# Fitting a Helical Minibinder to a Streptomyces Helicase

The binder covers a mostly helical surface of a Streptomyces helicase, whose sequence here may represent a single domain. One target helix presents arginines among polar and nonpolar side chains, while a nearby loop and a second helix each contribute a tryptophan. The 65-residue binder lays two helices across this surface.

Target sequence: MEAIDPGWCPLGWDVAWQRCFTLARIHVRAGGALPEAAGDLVVQGEDLGAWVVAQRQGWDKLSPAQQWLLGSTLGLEPAGPEARPGKLTADQKWALNLRAARQFHDREGHLRPGRKHIERLDIDGQPVDIKLGLFLDNTRRRADRLTPERRAALDQLGMRW

Starting binder: QSEDELDEIEEILFSYWRIDMEEIFEIARKFGIPEEIIERIMEYALEVHDYVFEILQELRRRRRR

All structures and outcomes here are computed, and none has been measured. Each step modifies the best design so far. Target residues are labelled as such; all others belong to the binder.

## Around target Trp68

Step 1 combines F25Y and E47D. Phe25 rests against target Pro64, Ala65 and Trp68, while Glu47 has no consistent partner. In terms of predicted binding, the pair is a setback from the starting design and is dropped. The variant cannot be placed reliably, so its contacts offer no explanation.

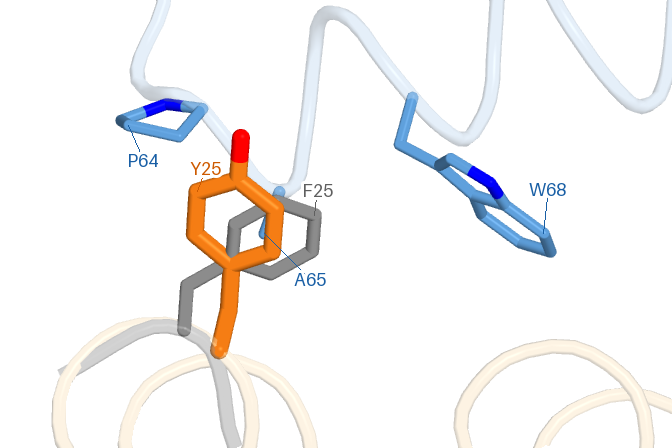
F25Y overlaid on the earlier pose beside target Pro64, Ala65 and Trp68, with the old side chain gray, the new one orange and target residues blue. The close-ups each come from a single predicted structure, whose polar contacts are dashed; some don't hold up in repeat predictions, and the text doesn't count them.

Step 2 makes E22F, F25A, E39V and H49V. Glu22 and His49 hydrogen-bond to target Trp13 and Thr22, respectively, and Phe25 and Glu39 touch target Trp68. The computed result is much weaker binding, and the starting design stays. No dependable arrangement emerges; lost hydrogen bonds and the missing ring at 25 may both contribute.

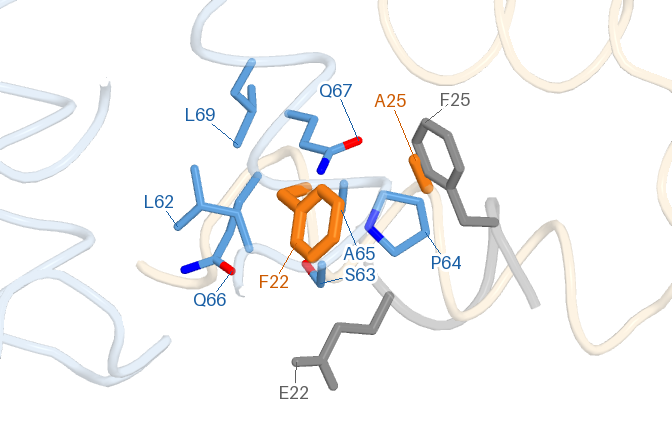
E22F and F25A overlaid on the earlier pose near target Pro64, Ala65 and Leu69.

Step 3 introduces E11R, I38L, E39K and E47D. Of the old residues, only Glu39 has a steady contact, with target Trp68. Adding these substitutions should make binding tighter, and all are carried forward. Leu38 and Lys39 lie against target Trp68, Lys39 hydrogen-bonds to the backbone of target Ser72, and Asp47 forms salt bridges with target Arg25 and Arg29. Packing and charge pairing plausibly help, although E47D also appeared in step 1 and no single change can take the credit.

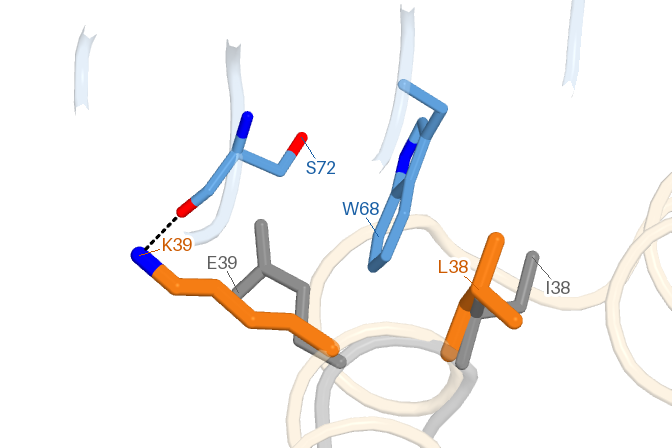
E39K and I38L beside target Trp68 and Ser72, with the old binder overlaid on the new pose.

## The edge near target Trp13

Step 4 pairs E22D with E43K. Glu22 now only grazes target Trp13, and Glu43 brushes target Arg25 and Ser72. In terms of predicted binding, the pair falls far behind the best design so far. Its placement is uncertain, but a lysine near target Arg25 could introduce charge repulsion.

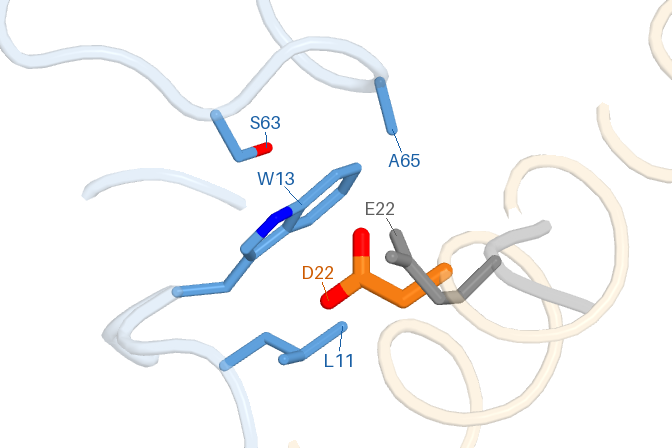
E22D near target Leu11, Trp13, Ser63 and Ala65.

Step 5 makes E22P, E35Q and E54I. Glu22 skims target Trp13, Glu35 hydrogen-bonds to target Trp68 and Ser72, and Glu54 touches target Ile26. Computation gives much weaker binding, with no reliable docked position. Proline is a reasonable suspect because it interrupts a helix's backbone hydrogen bonds, though its effect is not isolated.

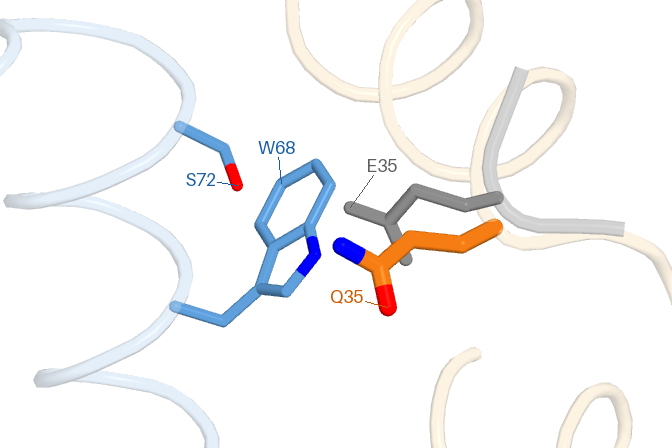
E35Q overlaid on the earlier pose beside target Trp68 and Ser72.

Step 6 tests E22S alone, again at the light contact with target Trp13. Adding it should leave binding about the same, and it is not retained. Serine touches the tryptophan just as lightly, suggesting that glutamate's charge matters little here.

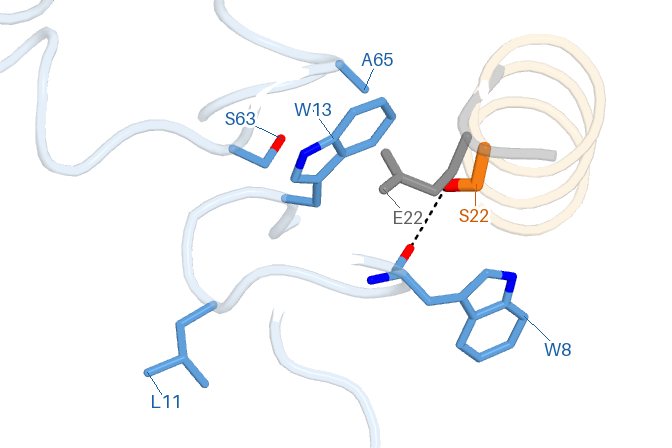
E22S near target Trp8, Trp13 and Ala65.

Step 7 makes E23R, reversing the charge of a residue with no stable target contact. In terms of predicted binding, it is neither a gain nor a loss, and Glu23 stays. Arginine also finds no partner, which probably explains the indifference.

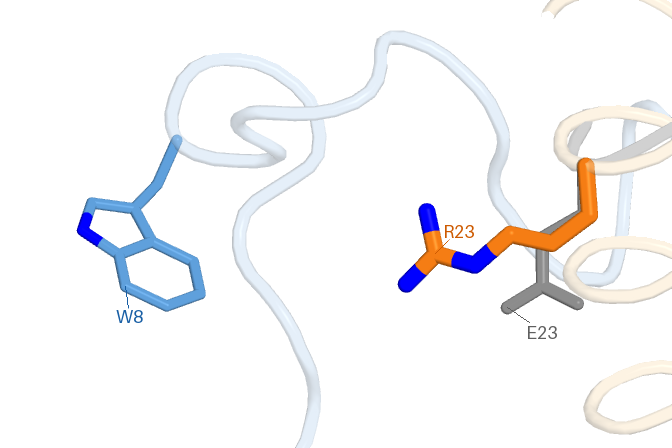
E23R near target Trp8.

## The central face around target Phe21 and Thr22

Step 8 combines F14I, D47A and F53Y. Phe14 covers target Gln18, Arg19 and Thr22; Asp47 pairs with target Arg25 and Arg29; Phe53 meets target Thr22, Leu23 and Ile26. The computed result is weaker binding, and the set is discarded. New contacts cannot be assigned. Alanine cannot form salt bridges, but either aromatic replacement might also matter.

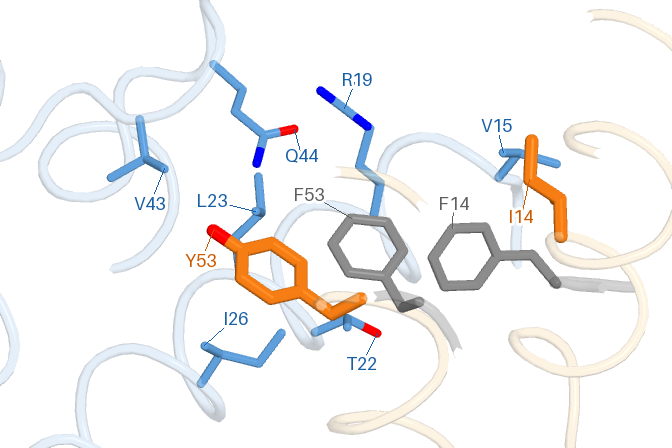
F53Y and F14I overlaid on the earlier pose near target Arg19, Thr22, Leu23 and Ile26.

Step 9 makes E8Q at a glutamate without a regular target partner. Adding it should make binding essentially no different, so Glu8 remains. Gln8 likewise stays out of contact, and the small rearrangements elsewhere appear to have little net effect.

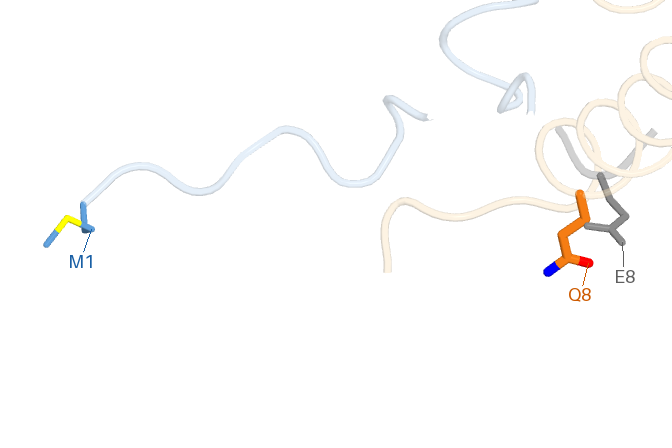
E8Q near target Met1.

Step 10 pairs E10Y with L46Q. Glu10 forms a salt bridge with target Arg19, and Leu46 nestles against target Phe21, Arg25 and Thr73. In terms of predicted binding, the pair is a large setback and is rejected. The complex is poorly defined; removing a charge pair and putting a polar amide at a packing site are both plausible costs.

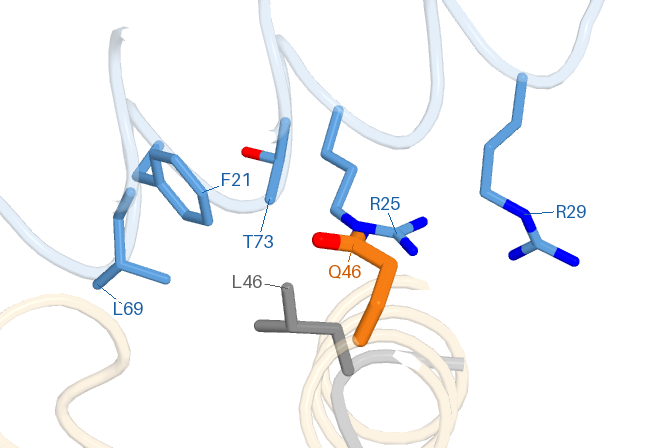
L46Q overlaid on the earlier pose near target Phe21, Arg25 and Thr73.

Step 11 makes W17Q. The binder's Trp17 lies against target Trp13, Trp17, Gln18, Phe21 and Leu69. Computation gives tighter binding, making this the best design so far. Gln17 only brushes target Gln18 and Thr22, but Met21 now reaches target Leu69 and Glu43 forms a salt bridge with target Arg25. Removing the bulky ring may let both helices settle more favorably: a side chain with many neighbors need not fit well.

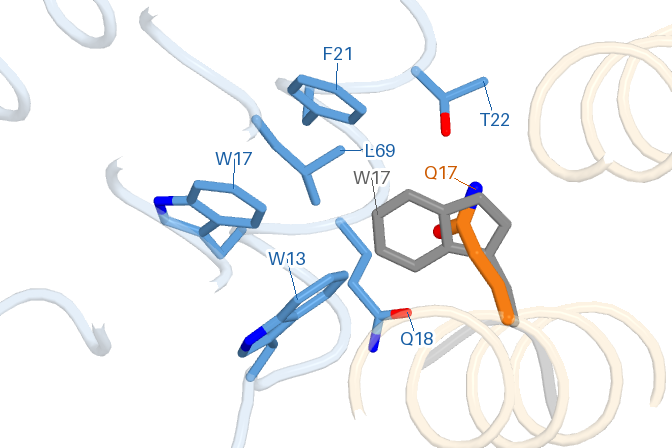
W17Q among target Trp13, Gln18, Phe21, Thr22 and Leu69.

Step 12 tests D50S. Asp50 forms a salt bridge with target Arg25 and touches target Ile26. Adding this substitution should make binding much weaker, so Asp50 stays. The binder adopts a different pose in which Ser50 has no lasting contact. The carboxylate probably anchors the second helix to the arginine in a way a neutral hydroxyl cannot.

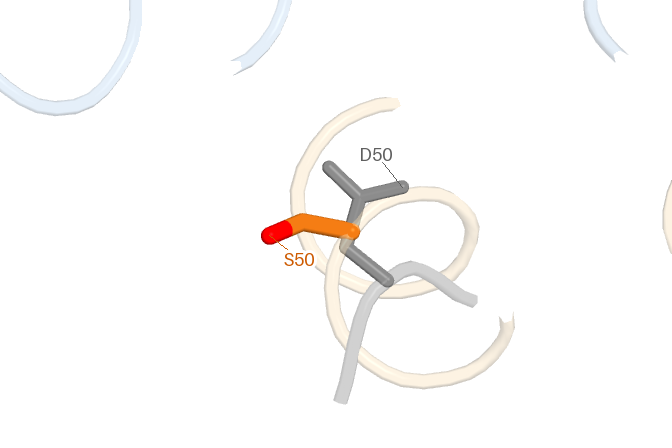
D50S with the old binder overlaid on the new pose and no target residue close enough to draw.

## Between target Trp13 and Trp68

Step 13 introduces R18F, F25W, E43N and E54M. Arg18 contacts target Gly12, Trp13 and Gln18, and Phe25 covers target Pro64, Ala65 and Trp68. Glu43 pairs with target Arg25, while Glu54 touches target Ile26. In terms of predicted binding, the set falls behind the best design so far. Phe18 meets target Trp13, Gln18, Phe21 and Leu69, and Trp25 and Met54 keep their predecessors' partners. Asn43 trades the salt bridge for a hydrogen bond, a loss that might outweigh the added packing.

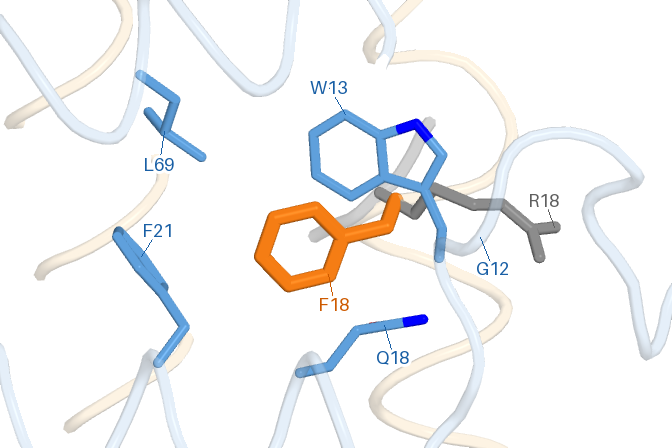
R18F beside target Trp13, Gln18, Phe21 and Leu69.

Step 14 makes M21I, E22I and F25Y. Met21 touches target Trp13 and Leu69, Glu22 touches target Trp13, and Phe25 still covers target Pro64, Ala65 and Trp68. The computed result is tighter binding, and all three are kept. Their partners are unchanged, but Gln17 now hydrogen-bonds to target Gln18 and Thr22. Those bonds and a less polar surface against target Trp13 may explain the shared gain.

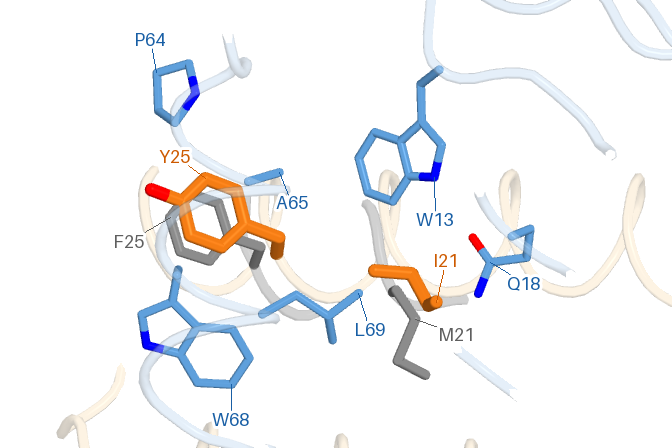
F25Y and M21I near target Trp13, Pro64, Trp68 and Leu69.

## Along the target helix from Val15 to Arg29

Step 15 combines I9M, F14L and A45L. Phe14 rests on target Val15, Gln18, Arg19 and Thr22, whereas Ile9 and Ala45 lack steady target contacts. Adding these substitutions should make binding much weaker, and the set is dropped. None of the new side chains engages the target, and Glu10 loses its salt bridge with target Arg19. Altered packing within the binder could be responsible, but the contacts do not identify the cause.

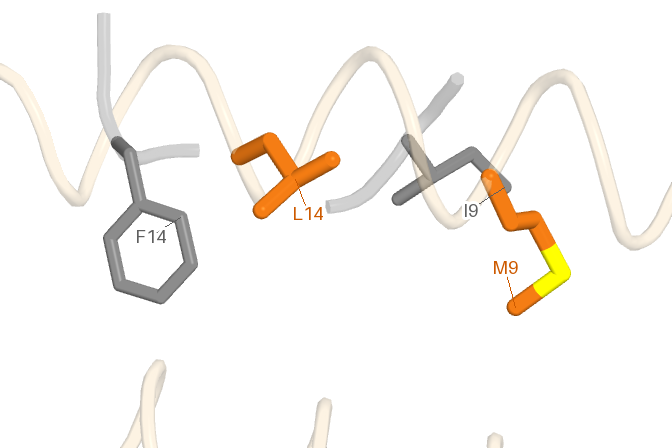
F14L and I9M with the old binder overlaid on the new pose and no target residue within drawing range.

Step 16 makes Q17S, R18F, M42I and F53K. Gln17 hydrogen-bonds to target Gln18 and Thr22, and Arg18 to the backbone of target Trp13. Met42 meets target Trp68, and Phe53 covers target Thr22, Leu23 and Ile26. In terms of predicted binding, the set falls far below the best design so far. Phe18 and Ile42 still touch the target, but Ser17 disengages and Lys53 sits near target Arg19. Lost hydrogen bonds and charge repulsion probably contribute.

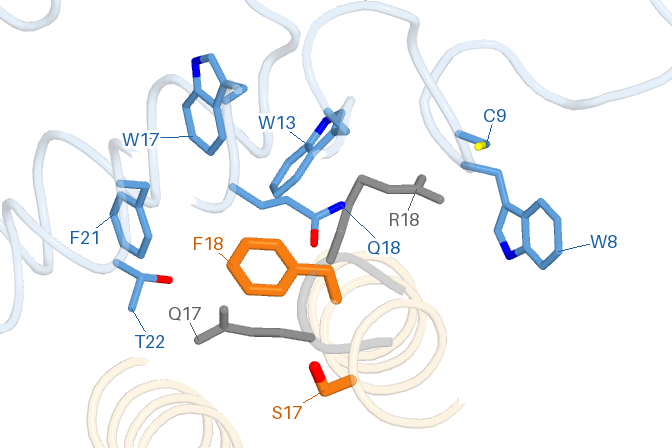
R18F and Q17S near target Trp13, Gln18, Phe21 and Thr22.

Step 17 introduces F14V, S15G and E43S. Phe14 lies on target Val15, Gln18, Arg19 and Thr22, Ser15 grazes target Val15, and Glu43 pairs with target Arg25 and Arg29. Computation gives much weaker binding, and none is kept. The binder shifts, Val14 and Gly15 lose touch, and Ser43 scarcely reaches target Arg25. Reduced packing, lost charge and glycine's tendency to loosen helices could each play a part.

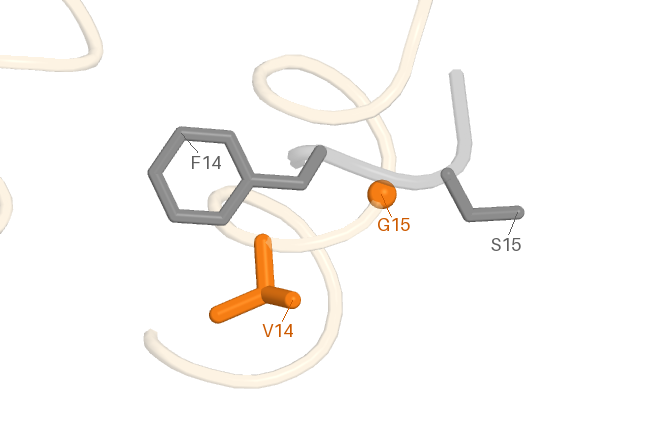
F14V and S15G with the old binder overlaid on the new pose and no target residue near enough to show.

Step 18 pairs F14L with E35D. Phe14 has the same partners as before, and Glu35 both touches and hydrogen-bonds to target Trp68. Adding the pair should make binding tighter, and both are carried forward. Leu14 fits against target Val15, Gln18 and Arg19, Asp35 only brushes target Trp68, and Glu54 regains target Ile26. These contacts do not clearly explain the gain. Leucine can evidently fit at 14, which shifts suspicion in step 15 toward I9M or A45L.

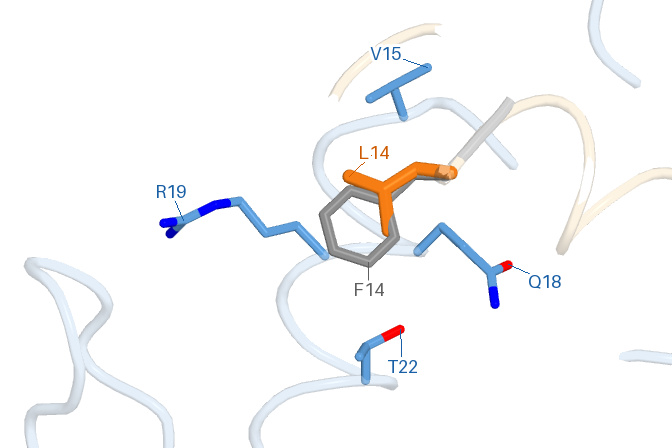
F14L beside target Val15, Gln18, Arg19 and Thr22.

Step 19 combines E43Q and D50S. Both old residues form salt bridges with target Arg25, and Asp50 also touches target Ile26. In terms of predicted binding, the pair is a large setback and is discarded. Gln43 hydrogen-bonds to target Arg25 and Ser50 touches target Ile26, but both salt bridges vanish, as does that between Glu10 and target Arg19. As in step 12, neutral side chains appear to be poor replacements for the charge.

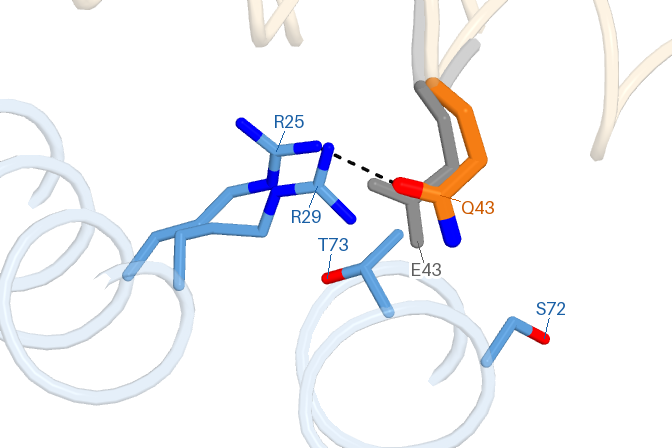
E43Q near target Arg25, Arg29, Ser72 and Thr73.

## The whole interface

The overall best design comes from step 18 and carries E11R, F14L, W17Q, M21I, E22I, F25Y, E35D, I38L, E39K and E47D. Its interface is confidently modelled, and its predicted binding is far better than that of the starting design.

Final binder: QSEDELDEIERILLSYQRIDIIEIYEIARKFGIPDEILKRIMEYALDVHDYVFEILQELRRRRRR

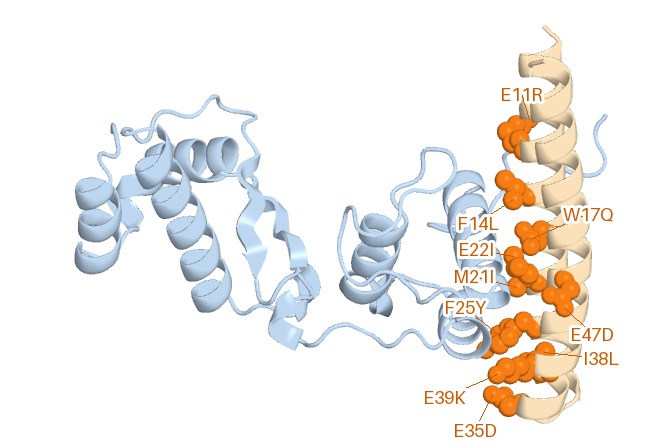
The final complex, with the target pale blue, the binder pale orange and side chains that differ from the start as orange spheres.

The predictions favor acidic side chains at binder positions 43, 47 and 50, facing the patch formed by target Arg25 and Arg29, with the clearest evidence for Asp50. Glu10 supplies a similar partner for target Arg19. At 17, beside target Gln18 and Thr22, they prefer glutamine to tryptophan.

Evidence for the packing positions comes from grouped substitutions and is less certain. The favored arrangement places leucine at 14, isoleucines at 21 and 22 against target Trp13, an aromatic ring at 25 and nonpolar chains at 38 and 42 around target Trp68, leucine at 46 against target Phe21, and phenylalanine at 53 against target Leu23 and Ile26. Changing the charge at 8 or 23 appears to offer little. The predictions argue against removing the acids that face the arginines and, more tentatively, against lysine at 43 or 53, a polar residue at 46, and proline or glycine within the first helix.